Substitutions in a minibinder against an Armatimonas inhibitor of cysteine peptidase

The target was the inhibitor of cysteine peptidase from Armatimonas.

Target sequence: MQNKPRVITEADQGKEIKLRLGETFTIQLAANPTTGYSWYLLTGPAPWTPVSRKYVTDPHKPNLTGVGGKETFTFKAESVGGGFLRLLYLRGFEEKINTDKAFQVRIVVQK

Starting binder sequence: MLTKEEVVEEFKKDLRYIMKTFGISKKEAKEQLENGEVYRVLFNGFVSKGSVKASDRDEVIDRLN

Computed backbone of the complex, before any changes:
């Protein structure tokens, strides 16, 4: 039986997630970049590093615009330790934080 | 168009939002604002509007006491 990469979603909001050193994990969050909004990292020094991010549109009618999807962040657990992984949902040209969408999990990396 | 002083005040409001939203200290919130992606995105918004210059980036974050 193969282990799939750990996937963290809105259902995990505020939880503590335990990972093994060297493990790759993803965070999937609802997003609609056609509105100009994206998830942005709000984090300090951490035992993980970003690997990539991508966006996948949800299934929709062919001619519909403004359809949402999932923003997927991939990280690698690089050292033993703990820390919070936090994101805010913001528009890229906003002059202030104007959102009620925030996400955090506590990541604990163990040998 | 905001002045540089008003930009600093807007970031102080953002800092208080982060502190309240995540239940963290001002020191931690400022570190995460600066070290992550959020300060860059918001600061660049002010630059695009002409409220500050790109060279003001370090000054503005340093003024969030």
């Amino acid at each position: 039986m193969q282990n799939k990469p750990r996937v963290i979603t809105e259902a995990d909001q505020g939880k503590e997630i335990k990972l093994r050193l060297g493990e790759t994990f993803t965070i999937q969050l609802a997003a609609n970049p056609t509105t100009g909004y994206s998830w942005y990292l709000l984090t300090g020094p951490a035992p993980w590093t970003p690997v990539s991010r991508k966006y996948v549109t949800d299934p929709h009618k062919p001619n519909l615009t403004g359809v949402g999807g999932k923003e997927t962040f991939t990280f690698k657990a690089e050292s033993v330790g703990g820390g919070f992984l936090r994101l805010l949902y913001l528009r890229g040209f906003e002059e202030k934080i104007n959102t009620d969408k925030a996400f955090q999990v506590r990541i604990v990396v163990q040998k | 168009m905001l002045t540089k002083e008003e930009v600093v005040e807007e970031f102080k409001k953002d800092l208080r939002y982060i502190m309240k939203t995540f239940g963290i200290s001002k020191k931690e919130a400022k570190e995460q604002l600066e070290n992550g992606e959020v300060y860059r995105v918001l600061f660049n918004g002010f630059v695009s509007k002409g409220s500050v210059k790109a060279s003001d980036r370090d000054e503005v974050i340093d003024r969030l006491n």

All structures and outcomes here were computed predictions, untested by experiment.

The first candidate, L33A with F46P, was computed to be strongly negative for binding against the starting design, which remained the current lead. Binder Leu33 had rested on target Leu42, and binder Phe46 on target Glu95. The variant could not be placed reliably. Alanine offers less hydrophobic surface and proline disrupts helices, so either might have been responsible.

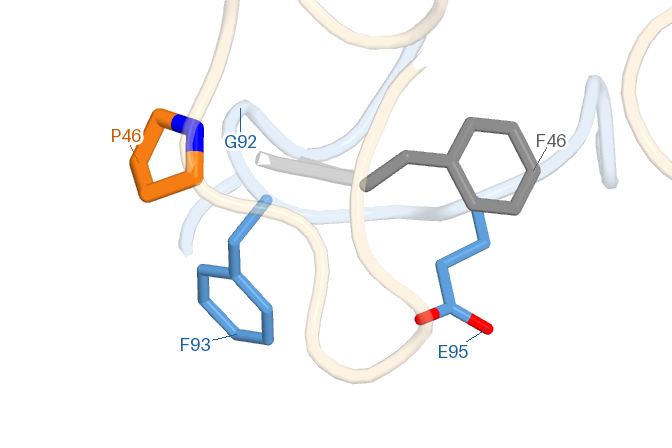
F46P overlaid on the earlier pose near target Gly92, Phe93 and Glu95, with the old side chain gray, the new orange and target residues blue. In every panel, a dashed line is a polar contact in that particular model; the text follows the consensus of the predictions, so the two can differ.

E37L with L42T was predicted to reduce affinity sharply. Binder Glu37 had formed a salt bridge with target Arg53 and hydrogen bonds with target Leu41, while binder Leu42 had touched target Glu94 and Lys96. No dependable complex emerged, but leucine could not have kept that salt bridge.

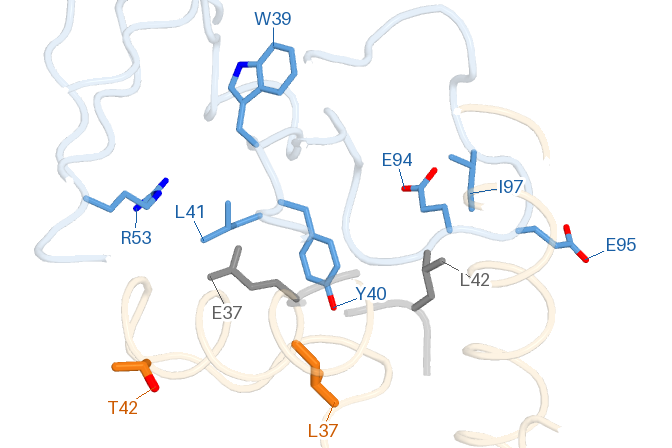
E37L and L42T near target Tyr40, Leu41, Arg53 and Glu94.

F22E with I24S left a large predicted advantage to the current lead. Binder Phe22 had nestled among target Leu42, Arg86, Leu88, Ala102 and Gln104, whereas binder Ile24 only grazed that arginine. The variant's placement was uncertain; a charge plausibly suited this partly hydrophobic patch poorly.

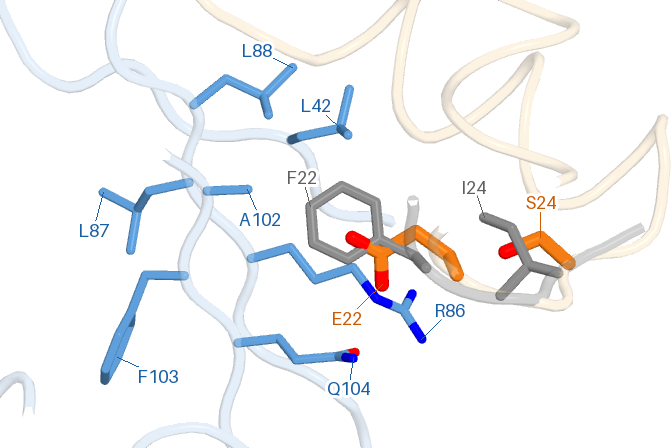
F22E and I24S overlaid on the earlier pose near target Leu42, Arg86 and Leu88.

Once Q32W and E37V were made, the binder was expected to grip far more loosely. Binder Trp32 still touched target Leu42 and Arg86 but lost the hydrogen bond to the arginine. Binder Val37 kept only target Tyr40, giving up Leu41 and the Arg53 salt bridge. Either loss of polar pairing could have mattered.

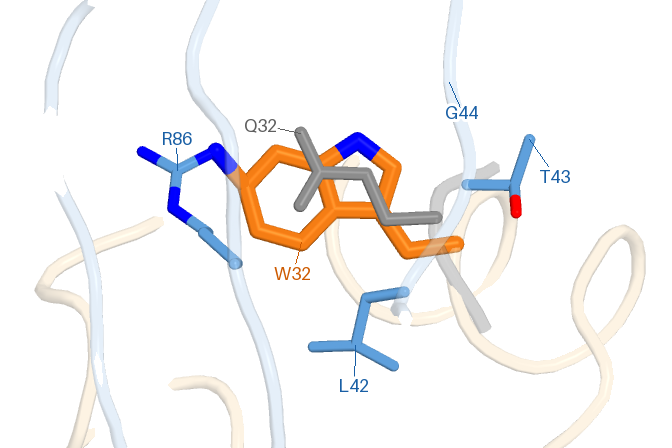
Q32W near target Leu42, Thr43 and Arg86.

The binder with V41I and F46Y roughly matched the current lead in predicted binding and was not kept. Binder Ile41 met target Tyr40 and Gly92, as valine had. Binder Tyr46 added a hydrogen bond to the backbone of target Glu95, without evident net benefit.

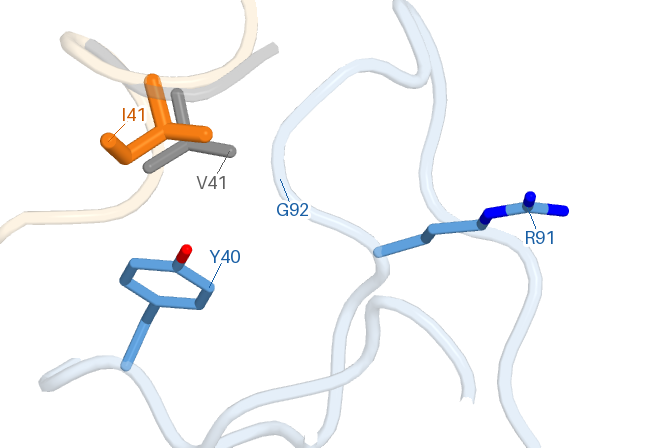
V41I near target Tyr40 and Gly92.

F22L with L42R was computed to be strongly negative for binding, and gave no trustworthy structure. The pair removed the binder's aromatic ring from the patch around target Leu88 and introduced a positive charge where binder Leu42 had met target Glu94 and Lys96. Their effects could not be separated.

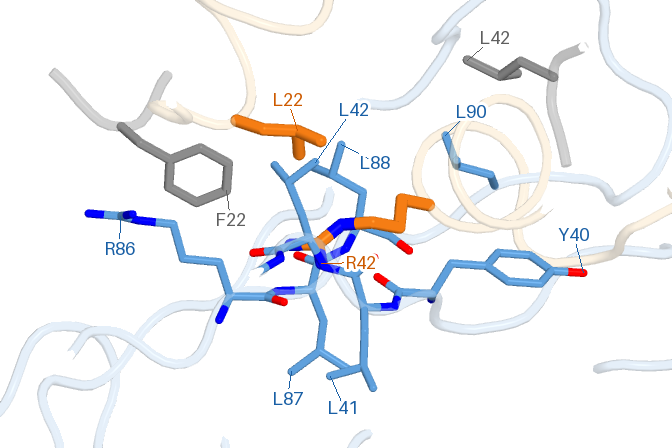
F22L and L42R overlaid on the earlier pose near target Leu42, Leu88 and Leu90.

Q32N with G45Q enhanced predicted affinity, and this candidate became the current lead. The binder's shorter Asn32 kept the hydrogen bond to target Arg86 and still lay against Leu42 and Thr43. Binder Gln45 reached target Phe93, which glycine had scarcely touched. Binder Val38 also gained contact with target Ile97, and binder Lys49 a salt bridge with target Glu95. Either substitution could have supplied the benefit.

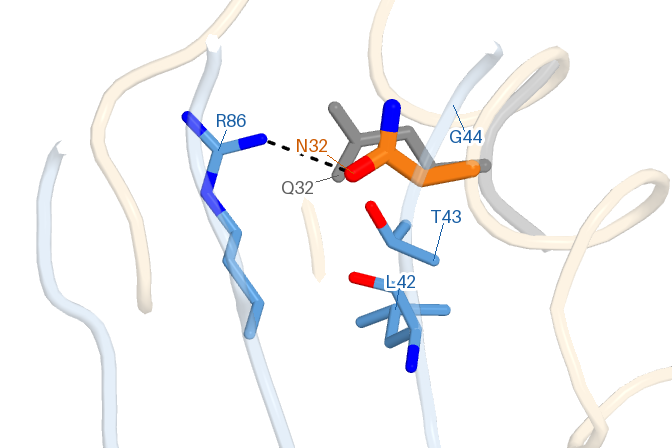
Q32N near target Leu42, Thr43 and Arg86.

I24G with N35Y was roughly a tie in predicted binding, so the current lead stayed. Binder Gly24 lost contact with target Arg86. Binder Tyr35 lay across target Gly44 and Pro45 but gave up asparagine's hydrogen bonds to the target backbone at Thr43 and Gly44. New packing may have offset the losses.

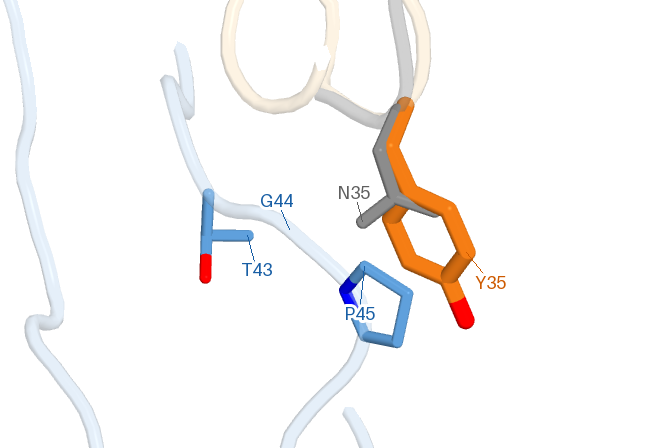
N35Y near target Thr43, Gly44 and Pro45.

With E31D and N32T, the binder was expected to hold more loosely. Binder Asp31 no longer reached target Gly44 and Pro45, and binder Thr32 hydrogen-bonded to the backbone of target Leu42 instead of to Arg86. Side-chain reach and shape seemed to matter even with charge and polarity preserved.

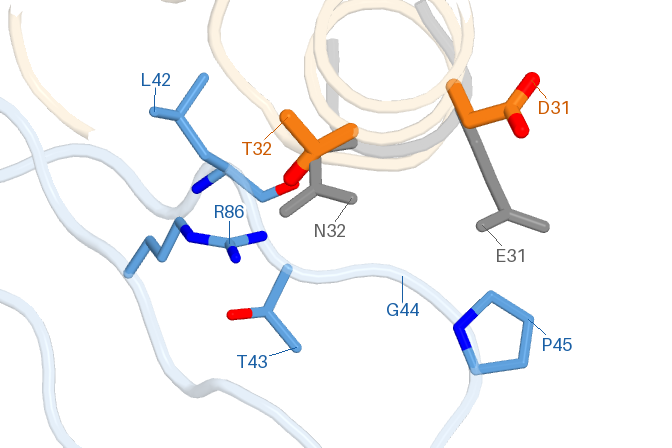
N32T and E31D near target Leu42, Pro45 and Arg86.

The binder carrying D14H and K49R about equalled the current lead in modelled binding and was set aside. Binder His14 touched target Ile97 but lost aspartate's hydrogen bond to its backbone. Binder Arg49 traded the salt bridge with target Glu95 for a bond to the backbone of target Phe93. New contacts near the binder's N-terminus perhaps compensated.

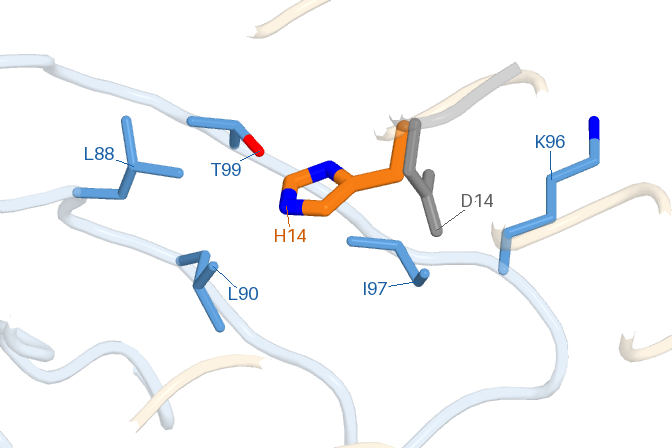
D14H near target Lys96, Ile97 and Thr99.

E28F with N35T was computed to be heavily unfavorable for binding. Binder Phe28 only brushed target Arg86, where glutamate had made a salt bridge. Binder Thr35 bonded to target Thr43 but lost Gly44, and binder Asp14 lost its bond to target Ile97. The missing charge pair was one plausible cause.

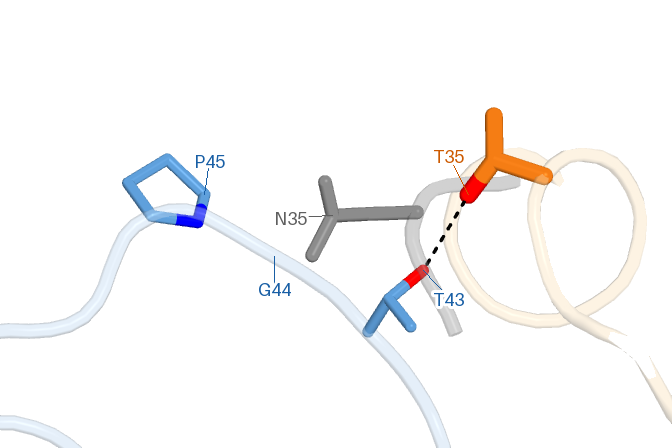
N35T near target Thr43, Gly44 and Pro45.

F22Y with E28D greatly reduced predicted affinity, leaving no reliable complex to inspect. Tyrosine added a hydroxyl to the binder's ring beside target Leu88, while aspartate shortened the binder's acid facing target Arg86. The salt bridge may have needed glutamate's length, though this pair could not establish that.

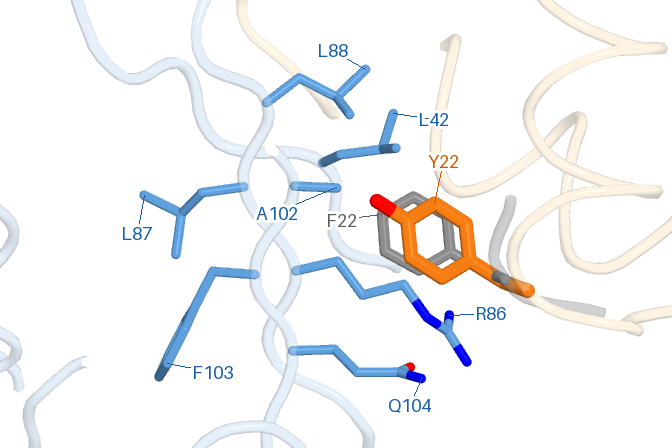
F22Y overlaid on the earlier pose near target Arg86, Leu88 and Gln104.

For N32E with K49R, the predicted advantage went to the current lead. Binder Glu32 formed a salt bridge with target Arg86, and binder Arg49 kept one with target Glu95 while bonding to the backbone of Phe93. These apparently favorable contacts did not explain the decline.

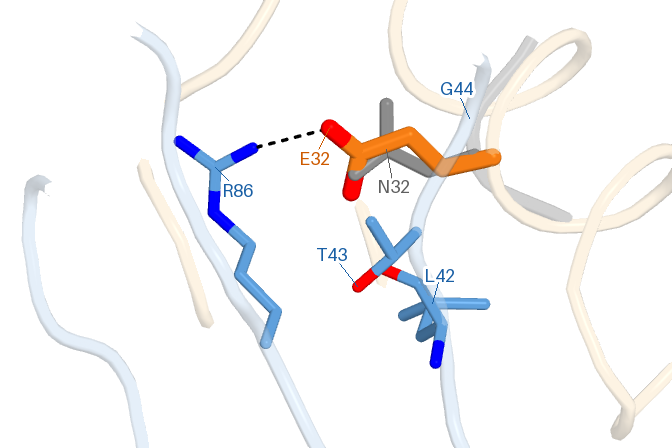
N32E near target Leu42, Thr43 and Arg86.

After F22D and Q45R, the modelled grip was far weaker, and the binder's position was unresolved. Binder Gln45 had leaned on target Phe93, and arginine's effect there was unknown. Replacing binder Phe22 with a small acid probably sacrificed hydrophobic packing against target Leu42 and Leu88.

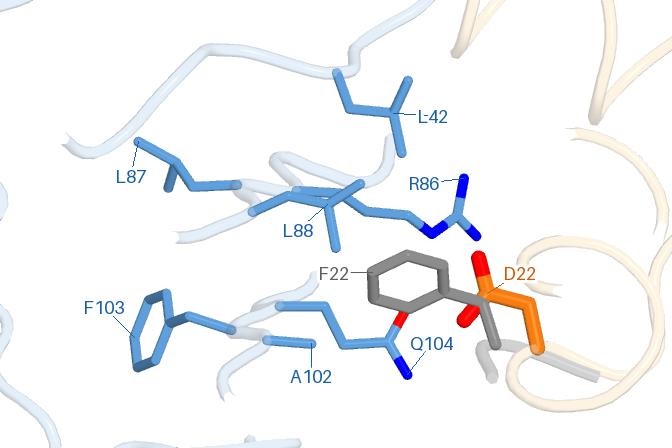
F22D overlaid on the earlier pose near target Leu42, Leu88 and Ala102.

The binder with E31K and F46Y was predicted to underperform the current lead. Binder Tyr46 again bonded to the backbone of target Glu95, but binder Lys31 lost target Gly44 and Pro45, and binder Gly36 lost its backbone bond to target Thr43. Loosening along that target loop may have outweighed the gains.

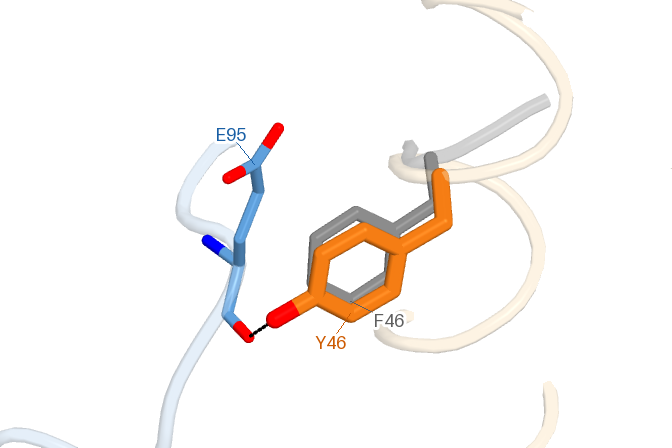
F46Y near target Glu95.

D14L with F46Y was computed to be positive for binding and became the current lead. Binder Leu14 gave up aspartate's hydrogen bond but stayed against target Ile97. Binder Tyr46 now touched that isoleucine too, while bonding to the backbone of target Glu95. Binder Met1 and Leu2 gained contacts with Glu95, although binder Tyr17 and Ile18 left Ile97. Surrounding the isoleucine with leucine and an aromatic ring plausibly helped, but neither substitution was tested alone.

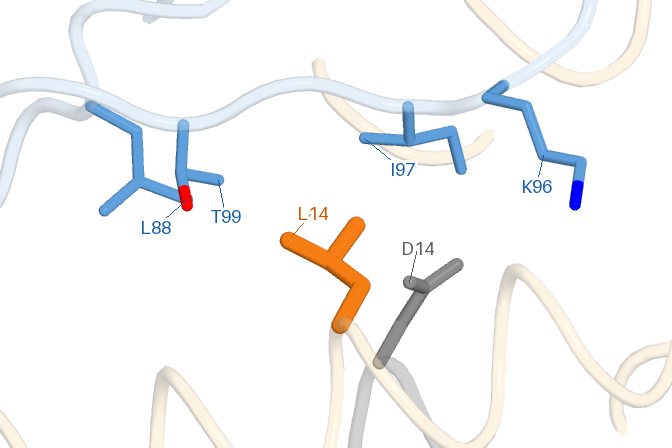
D14L near target Lys96, Ile97 and Thr99.

M1K with N35L lowered predicted affinity. Binder Lys1 retained the backbone hydrogen bond to target Glu95, and binder Leu35 settled against target Gly44 and Pro45, which asparagine only skimmed in the current lead. The contacts offered no clear reason for the loss.

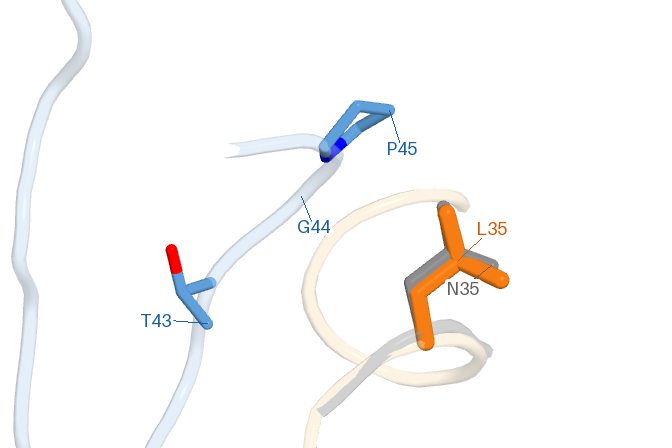
N35L near target Thr43, Gly44 and Pro45.

L2F with F22Y came out about level in predicted binding and was not adopted. Binder Tyr22 preserved the ring's packing and added hydrogen bonds to the backbone of target Leu87 and Phe103. Binder Phe2 engaged target Glu95 and Lys96, while binder Met1 and Lys49 lost hydrogen bonds. Tyrosine's acceptability here pointed to E28D in the earlier F22Y pair, although the surrounding sequence differed.

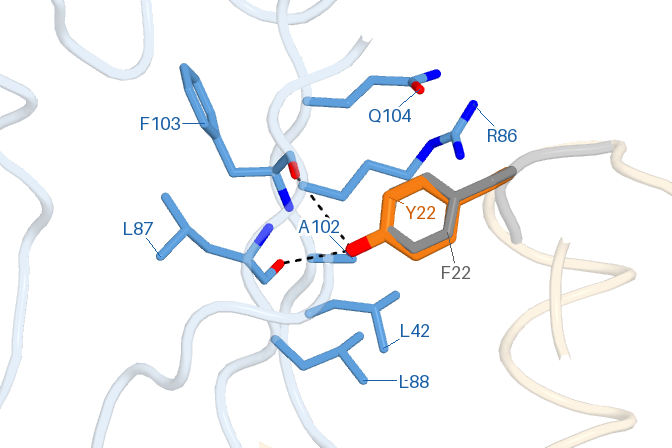
F22Y near target Leu87, Leu88 and Phe103.

Once L33S and L42R were made, the binder was expected to hold much more loosely. Binder Ser33 hardly reached target Leu42. Binder Arg42 bonded to the backbone of target Arg91 and Glu94 and kept Ile97, but lost leucine's contact with target Leu90. The new polar bonds apparently could not replace hydrophobic packing.

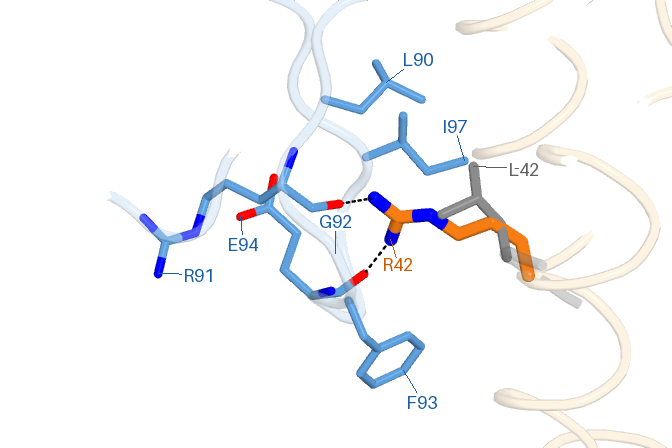
L42R near target Leu90, Arg91, Glu94 and Ile97.

The best design overall carried D14L, Q32N, G45Q and F46Y, and was predicted to bind far better than the start, with a confidently modelled interface.

Final binder sequence: MLTKEEVVEEFKKLLRYIMKTFGISKKEAKENLENGEVYRVLFNQYVSKGSVKASDRDEVIDRLN

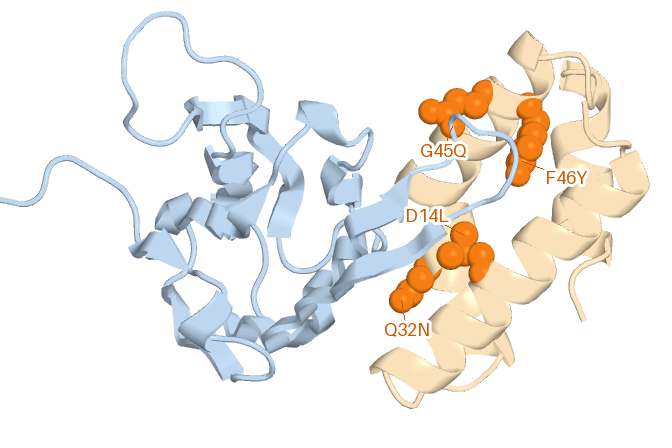
The final complex, with the target pale blue, the binder pale orange and side chains differing from the start as orange spheres.

Because substitutions came in pairs, the preferences of single positions remained inferences. The predictions favored a hydrophobic center: an aromatic ring at binder position 22 against target Leu42, Leu88 and Ala102, leucine at binder position 33 against target Leu42, and leucine at binder position 42 against target Leu90 and Ile97. They also favored binder Leu14 and Tyr46 together around target Ile97, with the tyrosine bonding to the backbone of target Glu95.

Around that center, the predictions favored polar groups of suitable reach: binder Glu28 and Asn32 facing target Arg86, and binder Glu37 pairing with target Arg53 while bonding to the strand at target Leu41. Binder Gln45 arrived with Asn32 but made no steady contact in the final model. The predictions argued against acids or leucine at binder position 22, small or polar replacements for binder Leu33 and Leu42, proline within the helix, and replacing binder Glu28, Glu31 or Glu37. Extra hydrogen bonds or salt bridges did not reliably improve predicted binding.